Biochemist: The target is a DUF6998 domain-containing protein from Atopobiaceae: MYELTGRLEKMYPGRHFTPDGHLVGSIGEVFAAERYGISLFRADYETHDGKAPDGRLVQIKATQRRAIAISSEPDYLLVLSIDDRGQLAEVYNGPGRPAWQLVSGRKRPKTGQYQVSLARLRRLNEDVLPEERIPPVA

The starting design is a 79-residue minibinder: QTQEEIRRYYDSAFSAFRSYQEAFRNEGLLTKEEEREFDSLFAQYDRVKAEGMDERKARDLFFKAVELILKVIIRAMNQ

Predicted structure:
Amino acid sequence: MYELTGRLEKMYPGRHFTPDGHLVGSIGEVFAAERYGISLFRADYETHDGKAPDGRLVQIKATQRRAIAISSEPDYLLVLSIDDRGQLAEVYNGPGRPAWQLVSGRKRPKTGQYQVSLARLRRLNEDVLPEERIPPVA
Amino acid sequence: QTQEEIRRYYDSAFSAFRSYQEAFRNEGLLTKEEEREFDSLFAQYDRVKAEGMDERKARDLFFKAVELILKVIIRAMNQ
């Protein structure tokens, strides 16, 4: 903590708490968990971020960027976009397999992180059946 | 699920949100309007607690607070 704070202050003079996109993503996960009733695992859980009320395991991605990174096939995938006013919108809410199949045939990246554009995910989301979605809390 | 559990959860969340407001203020990252928006959200939450802790009302305030926090962070990152 102290070491991270010191590094961030050096990188961003006059800023003490906004180092990169990981913070935005983490806050977006909290939002998604509350919106969809997902019980979040501890941050060191490997593949999935939490469990939906019906027991489905969910990977959550929230980003202000135009793509997300995935490293393996999640059971279910929930992707939210964040605009410059902090407003979140659903990009993909469905099974993980169709999203994973967009990238699983590619040469493995050096980082192990496959990039998937939000535009492709929005198109894929149109094919998700309503019963396959995780419903938001009323 | 109990009203006490609901109160405890949102008390913890709004305590964290107050800490974000304080951190943003100390870094000079808030406009006067945003200071008022945070203050208004916290006052509204206090009223929800006093009125019997309606979970839906608390959740709506939770979303508004998170959106405001994200707005400030994203603006700061883009400068």
């Amino acid at each position: 903590m102290y070491e991270l704070t010191g590094r961030l202050e050096k990188m961003y003079p006059g800023r003490h708490f906004t180092p990169d996109g990981h913070l935005v993503g983490s806050i977006g996960e909290v939002f998604a968990a509350e919106r969809y009733g997902i019980s979040l695992f501890r941050a060191d859980y490997e593949t999935h971020d939490g469990k939906a009320p019906d027991g489905r395991l969910v990977q959550i991605k929230a980003t202000q960027r135009r793509a997300i990174a995935i490293s393996s096939e999640p059971d279910y995938l929930l992707v939210l976009s964040i605009d410059d006013r902090g407003q979140l919108a659903e990009v993909y809410n469905g099974p993980g397999r169709p999203a994973w199949q967009l990238v699983s045939g590619r040469k493995r990246p050096k980082t192990g992180q496959y990039q998937v554009s939000l535009a492709r995910l929005r198109r894929l989301n149109e094919d998700v059946l309503p019963e396959e979605r995780i419903p938001p809390v009323a | 699920q109990t009203q006490e559990e609901i109160r405890r959860y949102y008390d913890s969340a709004f305590s964290a949100f107050r800490s974000y407001q304080e951190a943003f203020r100390n870094e000079g990252l808030l406009t006067k309007e945003e200071e008022r928006e945070f203050d208004s959200l916290f006052a509204q939450y206090d009223r929800v607690k006093a009125e019997g802790m309606d979970e839906r009302k608390a959740r709506d305030l939770f979303f508004k607070a998170v959106e405001l926090i994200l707005k400030v962070i994203i603006r700061a990152m883009n400068q």

Where do they meet?

Structural biologist: The binder's third helix lies along a hydrophobic stretch of the target that includes Leu23, Val24, Ile27, Val30, Phe31 and Ile82. From its first helix, Tyr9 and Tyr10 hydrogen-bond to target Glu34. All structures and binding effects here are computed, not measured.

Biochemist: Each trial alters the parent, the best binder so far. Does R56Q with R59H make it bind better?

Structural biologist: No, predicted binding is far worse. In the parent's third helix, Arg59 rests on target Glu34 and Arg56 grazes target Ala138. The variant has no reliable pose, but losing positive charge near the acidic Glu34 may hurt.

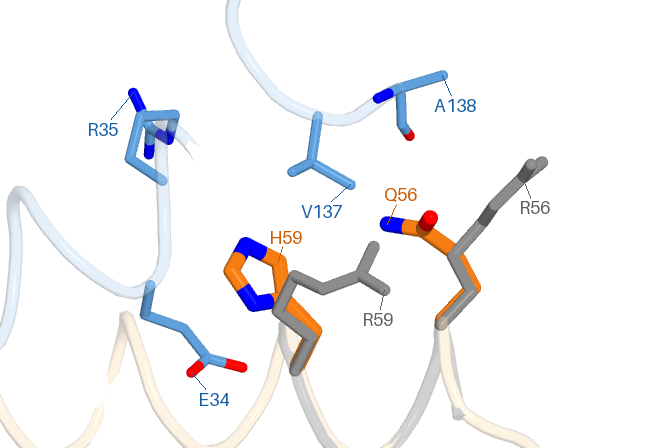
R59H and R56Q overlaid on the parent's pose, with old side chains gray, new ones orange and target Glu34, Arg35, Val137 and Ala138 blue. These views use one predicted model apiece and draw its polar contacts as dashes; the description keeps to bonds found in a majority of the models.

Biochemist: Would F63Q with E67D be a gain or a loss?

Structural biologist: A large predicted loss. Binder Phe63 covers target Phe31, Glu34 and Arg35, while Glu67 meets target Phe31 and Gly86. The variant cannot be placed confidently; smaller polar side chains probably cover Phe31 poorly.

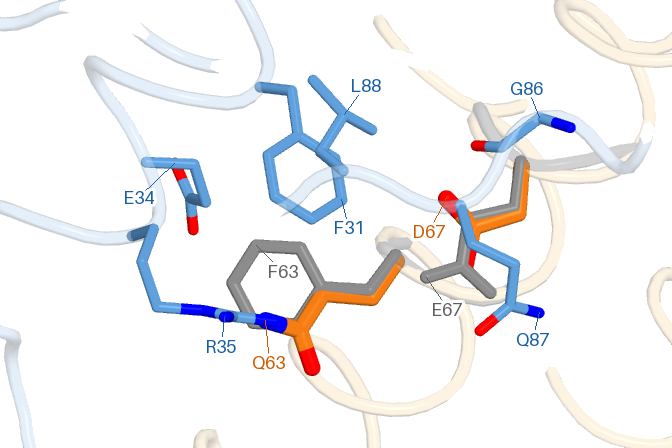
E67D and F63Q overlaid on the parent's pose, near target Phe31, Glu34 and Gly86.

Biochemist: Does R59Y with A76S enhance affinity?

Structural biologist: No, predicted affinity is greatly diminished, and the pose is uncertain. Binder Ala76 has no stable target contact, so I suspect the loss of Arg59 beside target Glu34.

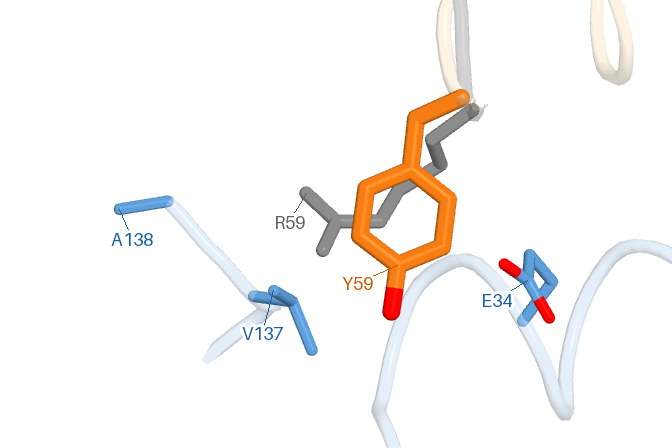
R59Y overlaid on the parent's pose, near target Glu34, Val137 and Ala138.

Biochemist: Would E27F, I73T and M77Q together mature affinity?

Structural biologist: No, they erode it badly in the prediction. Binder Phe27 finds target Met1, and Thr73 keeps Ile73's contact with target Leu23. But Gln77 only brushes target Asp20 and Val24, where Met77 packs. Threonine's smaller hydrophobic surface could also matter.

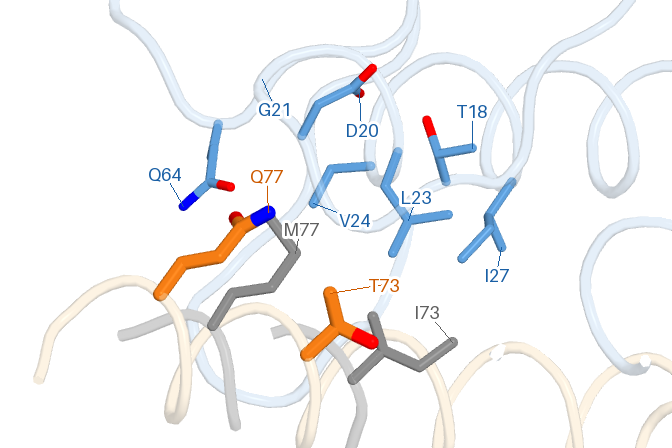
M77Q and I73T near target Asp20, Leu23, Val24 and Gln64.

Biochemist: Is L29Y with F62L worse than the parent?

Structural biologist: Yes, far worse as modelled, with no dependable pose. Binder Leu29 sits in a loop without lasting target contact, whereas Phe62 lies against target Val30 and Glu34. Leucine may not fill the ring's space.

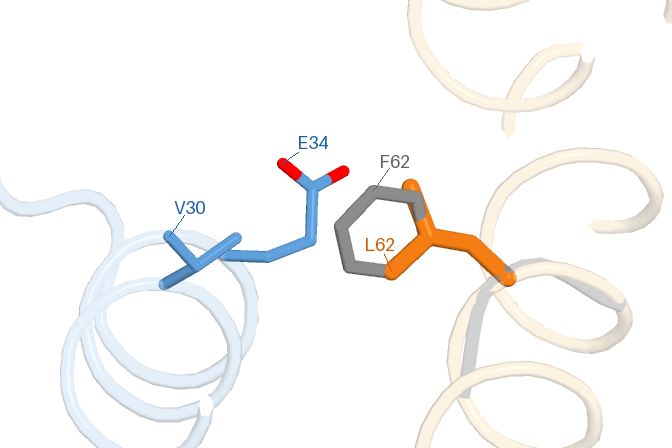
F62L overlaid on the parent's pose, near target Val30 and Glu34.

Biochemist: Which way does binding move with F63K and Q79W?

Structural biologist: Sharply downward, the prediction says. Binder Lys63 retains target Phe31 and Arg35 but loses Glu34, and a positive charge beside Arg35 is plausibly unwelcome. The binder's terminal residue stays out of the interface either way.

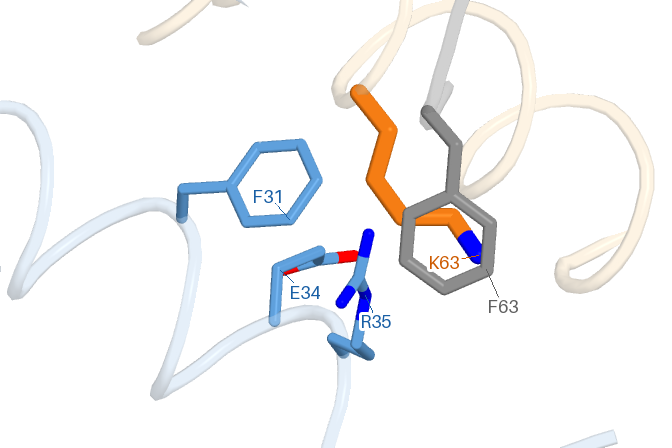
F63K near target Phe31, Glu34 and Arg35.

Biochemist: Do Y10L and L70H improve binding?

Structural biologist: No, computed binding is much worse, and no clear pose emerges. Leucine cannot make binder Tyr10's hydrogen bond to target Glu34. Polar histidine also seems ill suited to Leu70's place among target Val24, Ile27 and Ile82.

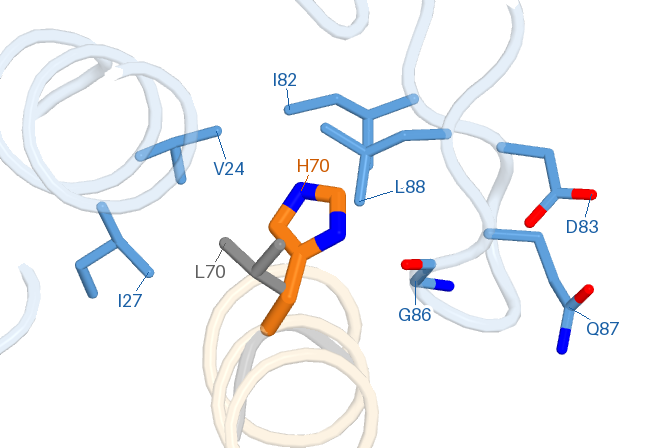
L70H overlaid on the parent's pose, near target Val24, Ile27 and Ile82.

Biochemist: Is Y20F with M77E a gain or a loss?

Structural biologist: A predicted gain, so this becomes the parent. Binder Tyr20 only skims target Leu23 and Ile27, but Phe20 settles against target Leu4 and Leu8, perhaps because it has no hydroxyl to bury. Glu77 gives up Met77's packing, merely grazing target Val24 and Gln64. Elsewhere, binder Ser19 meets target Arg7, and Arg56 hydrogen-bonds to the target's Ala138 backbone. Neither substitution can be credited alone.

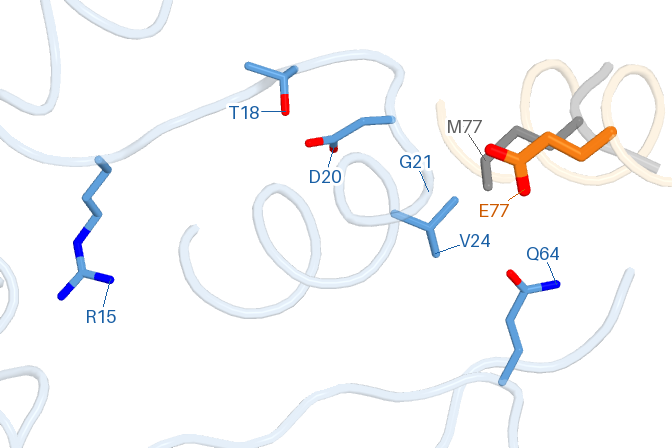
M77E near target Asp20, Val24 and Gln64.

Biochemist: Does Y10F with K71L show enhanced affinity?

Structural biologist: No, it is predicted to be much weaker. Without its hydroxyl, binder residue 10 loses the hydrogen bond to target Glu34 and hardly reaches it. Leu71 contacts target Arg85 as Lys71 does, and binder Arg56's hydrogen bond disappears. The missing bonds are the likelier cause.

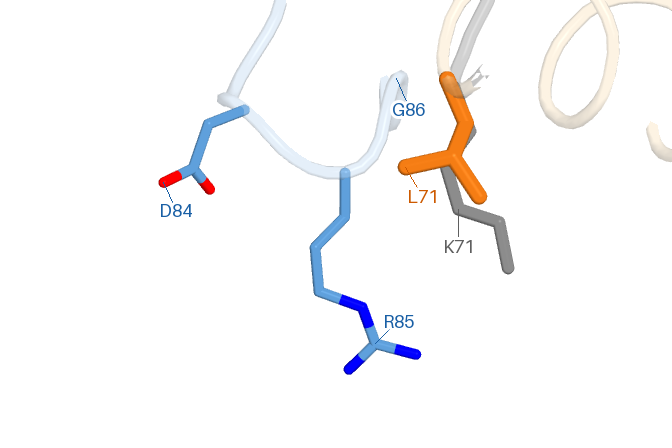
K71L near target Asp84, Arg85 and Gly86.

Biochemist: Would you call S19D with R59Q affinity-maturing?

Structural biologist: No, modelled affinity erodes. Binder Asp19 turns serine's hydrogen bond with target Arg7 into a salt bridge. But Arg59 in this parent also reaches target Val137 and the Ala138 backbone, and Gln59 keeps only Glu34, hydrogen-bonding to it. Binder Phe62 also leaves target Val30. Those losses apparently outweigh the bridge.

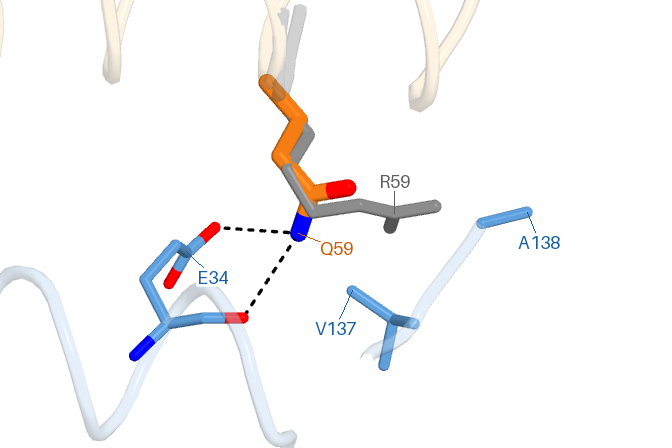
R59Q near target Glu34, Val137 and Ala138.

Biochemist: Is A13S with R59A worse?

Structural biologist: Yes, far worse by prediction, without a trustworthy pose. Serine makes binder Ala13's contact with target Met11 more polar, and alanine lacks Arg59's reach and charge at target Glu34. Either could contribute.

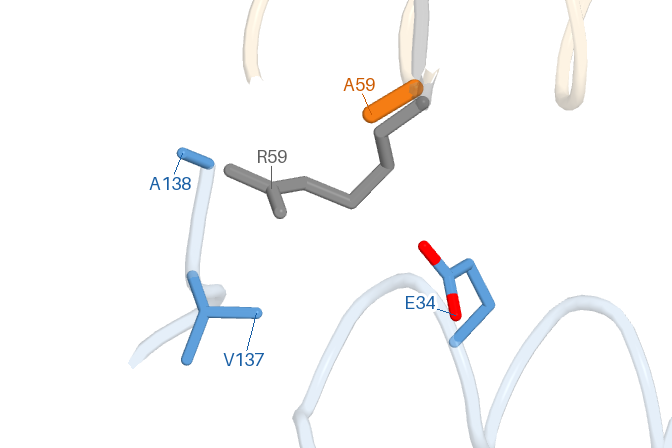
R59A near target Glu34, Val137 and Ala138.

Biochemist: What direction do S15A, A16L and F20N take binding?

Structural biologist: Steeply downward in the model. On the binder's first helix, Ala15 drops serine's faint touch on target Arg7, while Leu16 packs against target Arg7, Leu8 and Met11, improving on alanine's reach. But Asn20 keeps only target Leu4, losing Leu8; a small amide probably suits those leucines poorly.

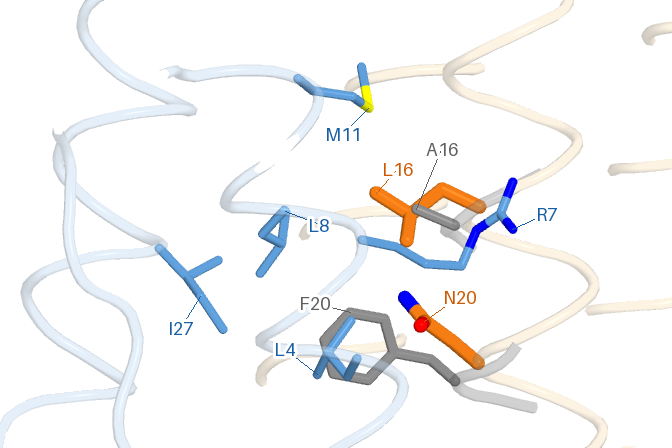
A16L and F20N near target Leu4, Arg7, Leu8 and Met11.

Biochemist: Does F20V with E27D bind better?

Structural biologist: No, it is expected to bind far worse. Binder Asp27 gains a hydrogen bond to the target's Met1 backbone, but Val20 also misses target Leu8, and hydrogen bonds from binder Tyr9 and Arg56 vanish. Position 20 seems to need size as well as hydrophobicity.

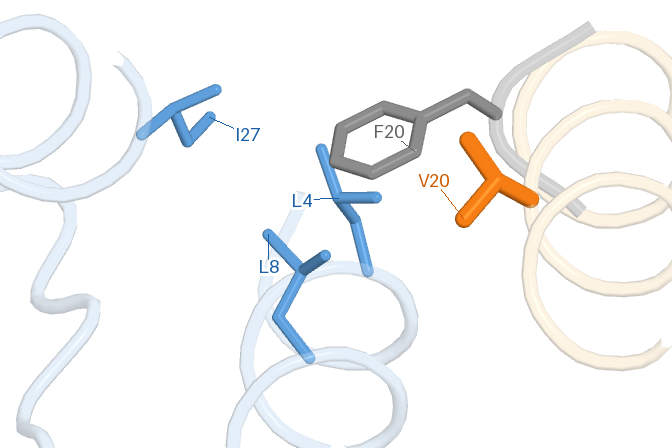
F20V near target Leu4, Leu8 and Ile27.

Biochemist: A16S, F63Y and L70I: gain or loss?

Structural biologist: A heavy predicted loss. Binder Ser16 loses alanine's light touch on target Leu8, and Tyr63 keeps phenylalanine's partners. Ile70 holds target Ile27 but trades Val24 for Gly86, so branching nearer the backbone may spoil the fit.

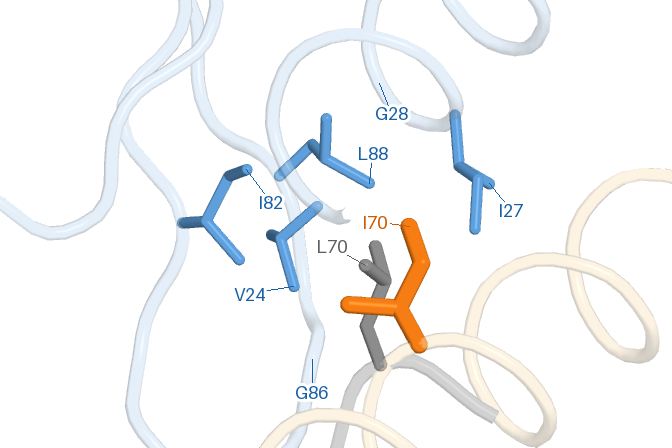
L70I near target Val24, Ile27 and Gly86.

Biochemist: Do R56K, L70F and I73F enhance affinity?

Structural biologist: No, computed affinity falls greatly. Binder Lys56 loses arginine's hydrogen bond to target Ala138. Phe73 keeps target Leu23 and Val24, and Phe70 adds target Ile82, Gly86 and Leu88. Yet binder Glu67 and Ile74 slip off target Phe31 and Val24, respectively, suggesting that the rings crowd the interface.

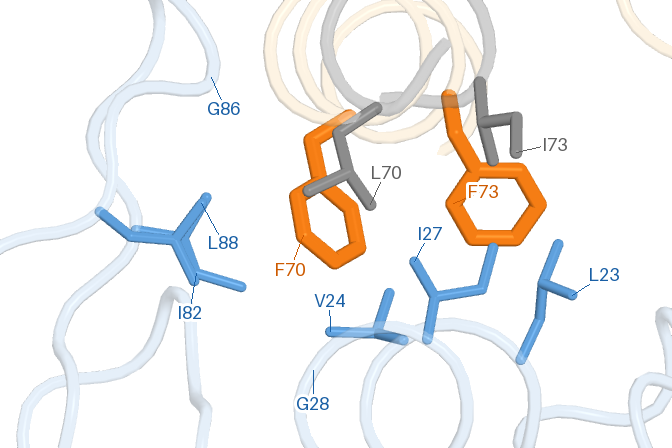
L70F and I73F near target Leu23, Val24, Ile27 and Leu88.

Biochemist: Would A23L, I73T and I74L mature affinity?

Structural biologist: No, they are predicted to erode it severely. Binder Leu23 adds target Met1 to its Leu4 contact, Thr73 keeps isoleucine's partners, and Leu74 loses target Asp84. Binder Arg56's hydrogen bond goes too. These modest changes don't clearly explain so large a drop.

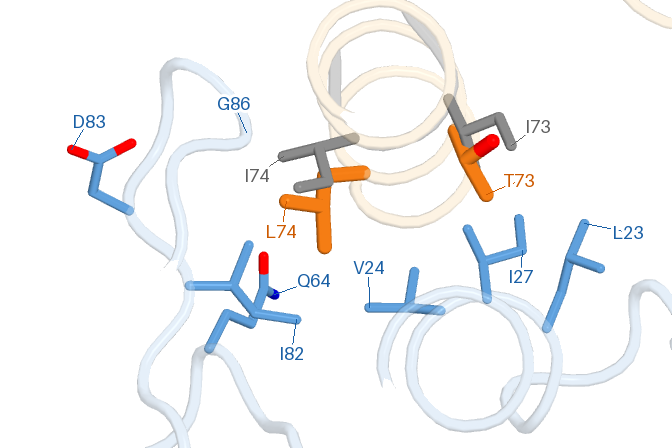
I74L and I73T near target Leu23, Val24 and Gln64.

Biochemist: Is the variant with F20H, R56P and F62Q worse?

Structural biologist: Yes, far worse in the prediction, and its pose is unresolved. Polar residues replace the binder rings facing target Leu4, Leu8 and Val30. Proline removes the side chain that bonds to target Ala138 and may distort the binder's third helix.

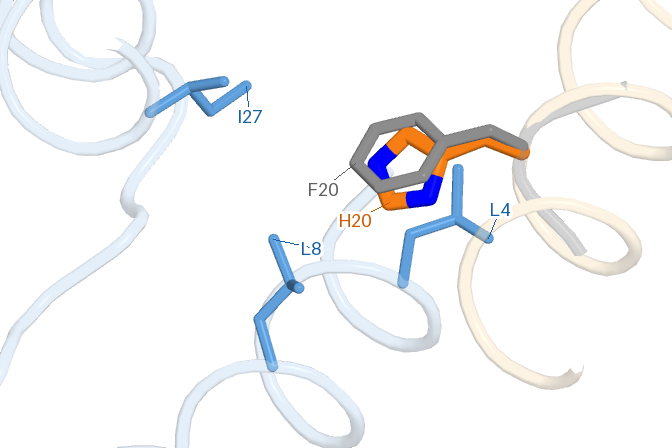
F20H overlaid on the parent's pose, near target Leu4, Leu8 and Ile27.

Biochemist: Which way do S12E, A16V and S19E move binding?

Structural biologist: Upward: predicted binding improves, and this is the new parent. Binder Glu12 keeps serine's contact with target Met11. Val16 packs against target Arg7 and Leu8, where alanine makes only glancing contact. Glu19 replaces a hydrogen bond to target Arg7 with a salt bridge and reaches Leu4. Together these apparently outweigh losing binder Arg56's hydrogen bond and Phe62's contact with target Val30.

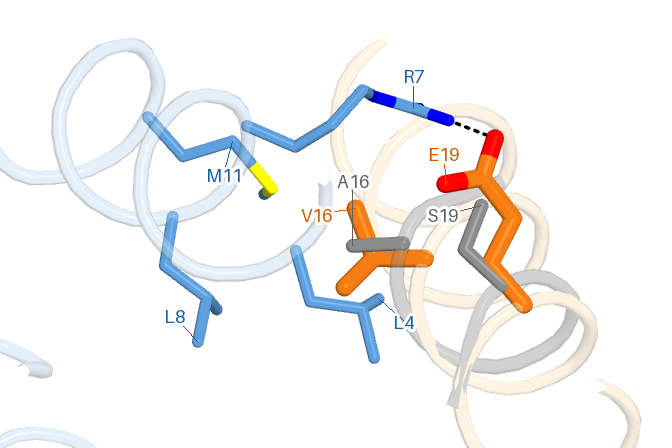
S19E and A16V near target Leu4, Arg7, Leu8 and Met11.

Biochemist: Does Y9H with F63L bind better?

Structural biologist: Yes, predicted binding goes up, and both are kept. Binder His9 preserves the hydrogen bond to target Glu34, though not tyrosine's contacts with target Met11 and Tyr12. Leu63 retains target Phe31, Glu34 and Arg35. The smaller side chains may let their neighbors settle: binder Arg59 forms a salt bridge with target Glu34, Phe62 regains target Val30, and Ala13 packs against target Met11.

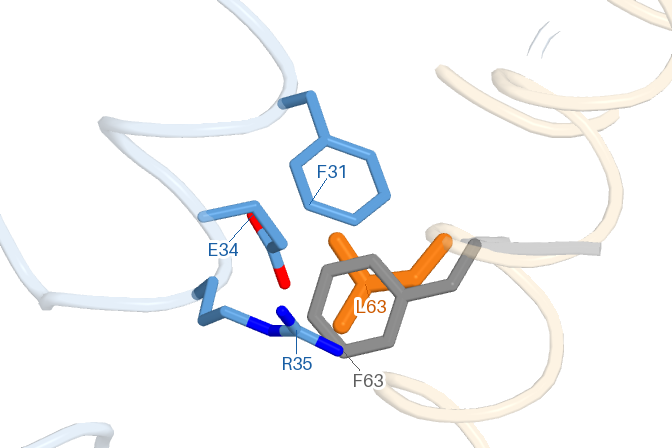
F63L near target Phe31, Glu34 and Arg35.

Biochemist: Which design is best overall?

Structural biologist: That one, carrying Y9H, S12E, A16V, S19E, Y20F, F63L and M77E. It is predicted to bind far better than the starting design, with a confidently modelled interface. Its sequence is: QTQEEIRRHYDEAFSVFREFQEAFRNEGLLTKEEEREFDSLFAQYDRVKAEGMDERKARDLFLKAVELILKVIIRAENQ

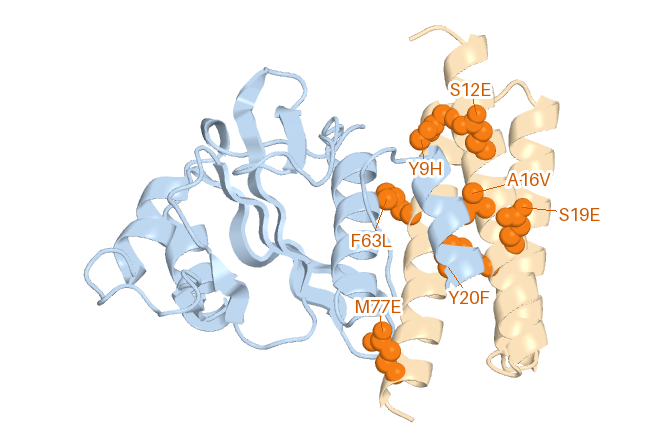
The final complex, with the target pale blue, the binder pale orange and side chains that differ from the start as orange spheres.

Biochemist: So what does this target want from a binder?

Structural biologist: Substitutions always came in groups, so single-position preferences are inferences. Around target Glu34, the predictions favor hydrogen-bonding side chains at binder positions 9 and 10, here histidine and tyrosine, plus arginine at 59. Against target Leu4, Arg7 and Leu8, they favor binder Phe20, a compact hydrophobe such as Val16, and an acidic partner such as Glu19.

Along the binder's third helix, they favor well-fitted nonpolar side chains: Phe62 on target Val30, Leu63 and Val66 on target Phe31, and Leu70, Ile73 and Ile74 over target Leu23, Val24 and Ile27. They argue against replacing binder Arg59 or Tyr10, putting small or polar residues at 20, making 62 or 63 polar, and reshaping 70 or 73, even when extra bulk adds contacts.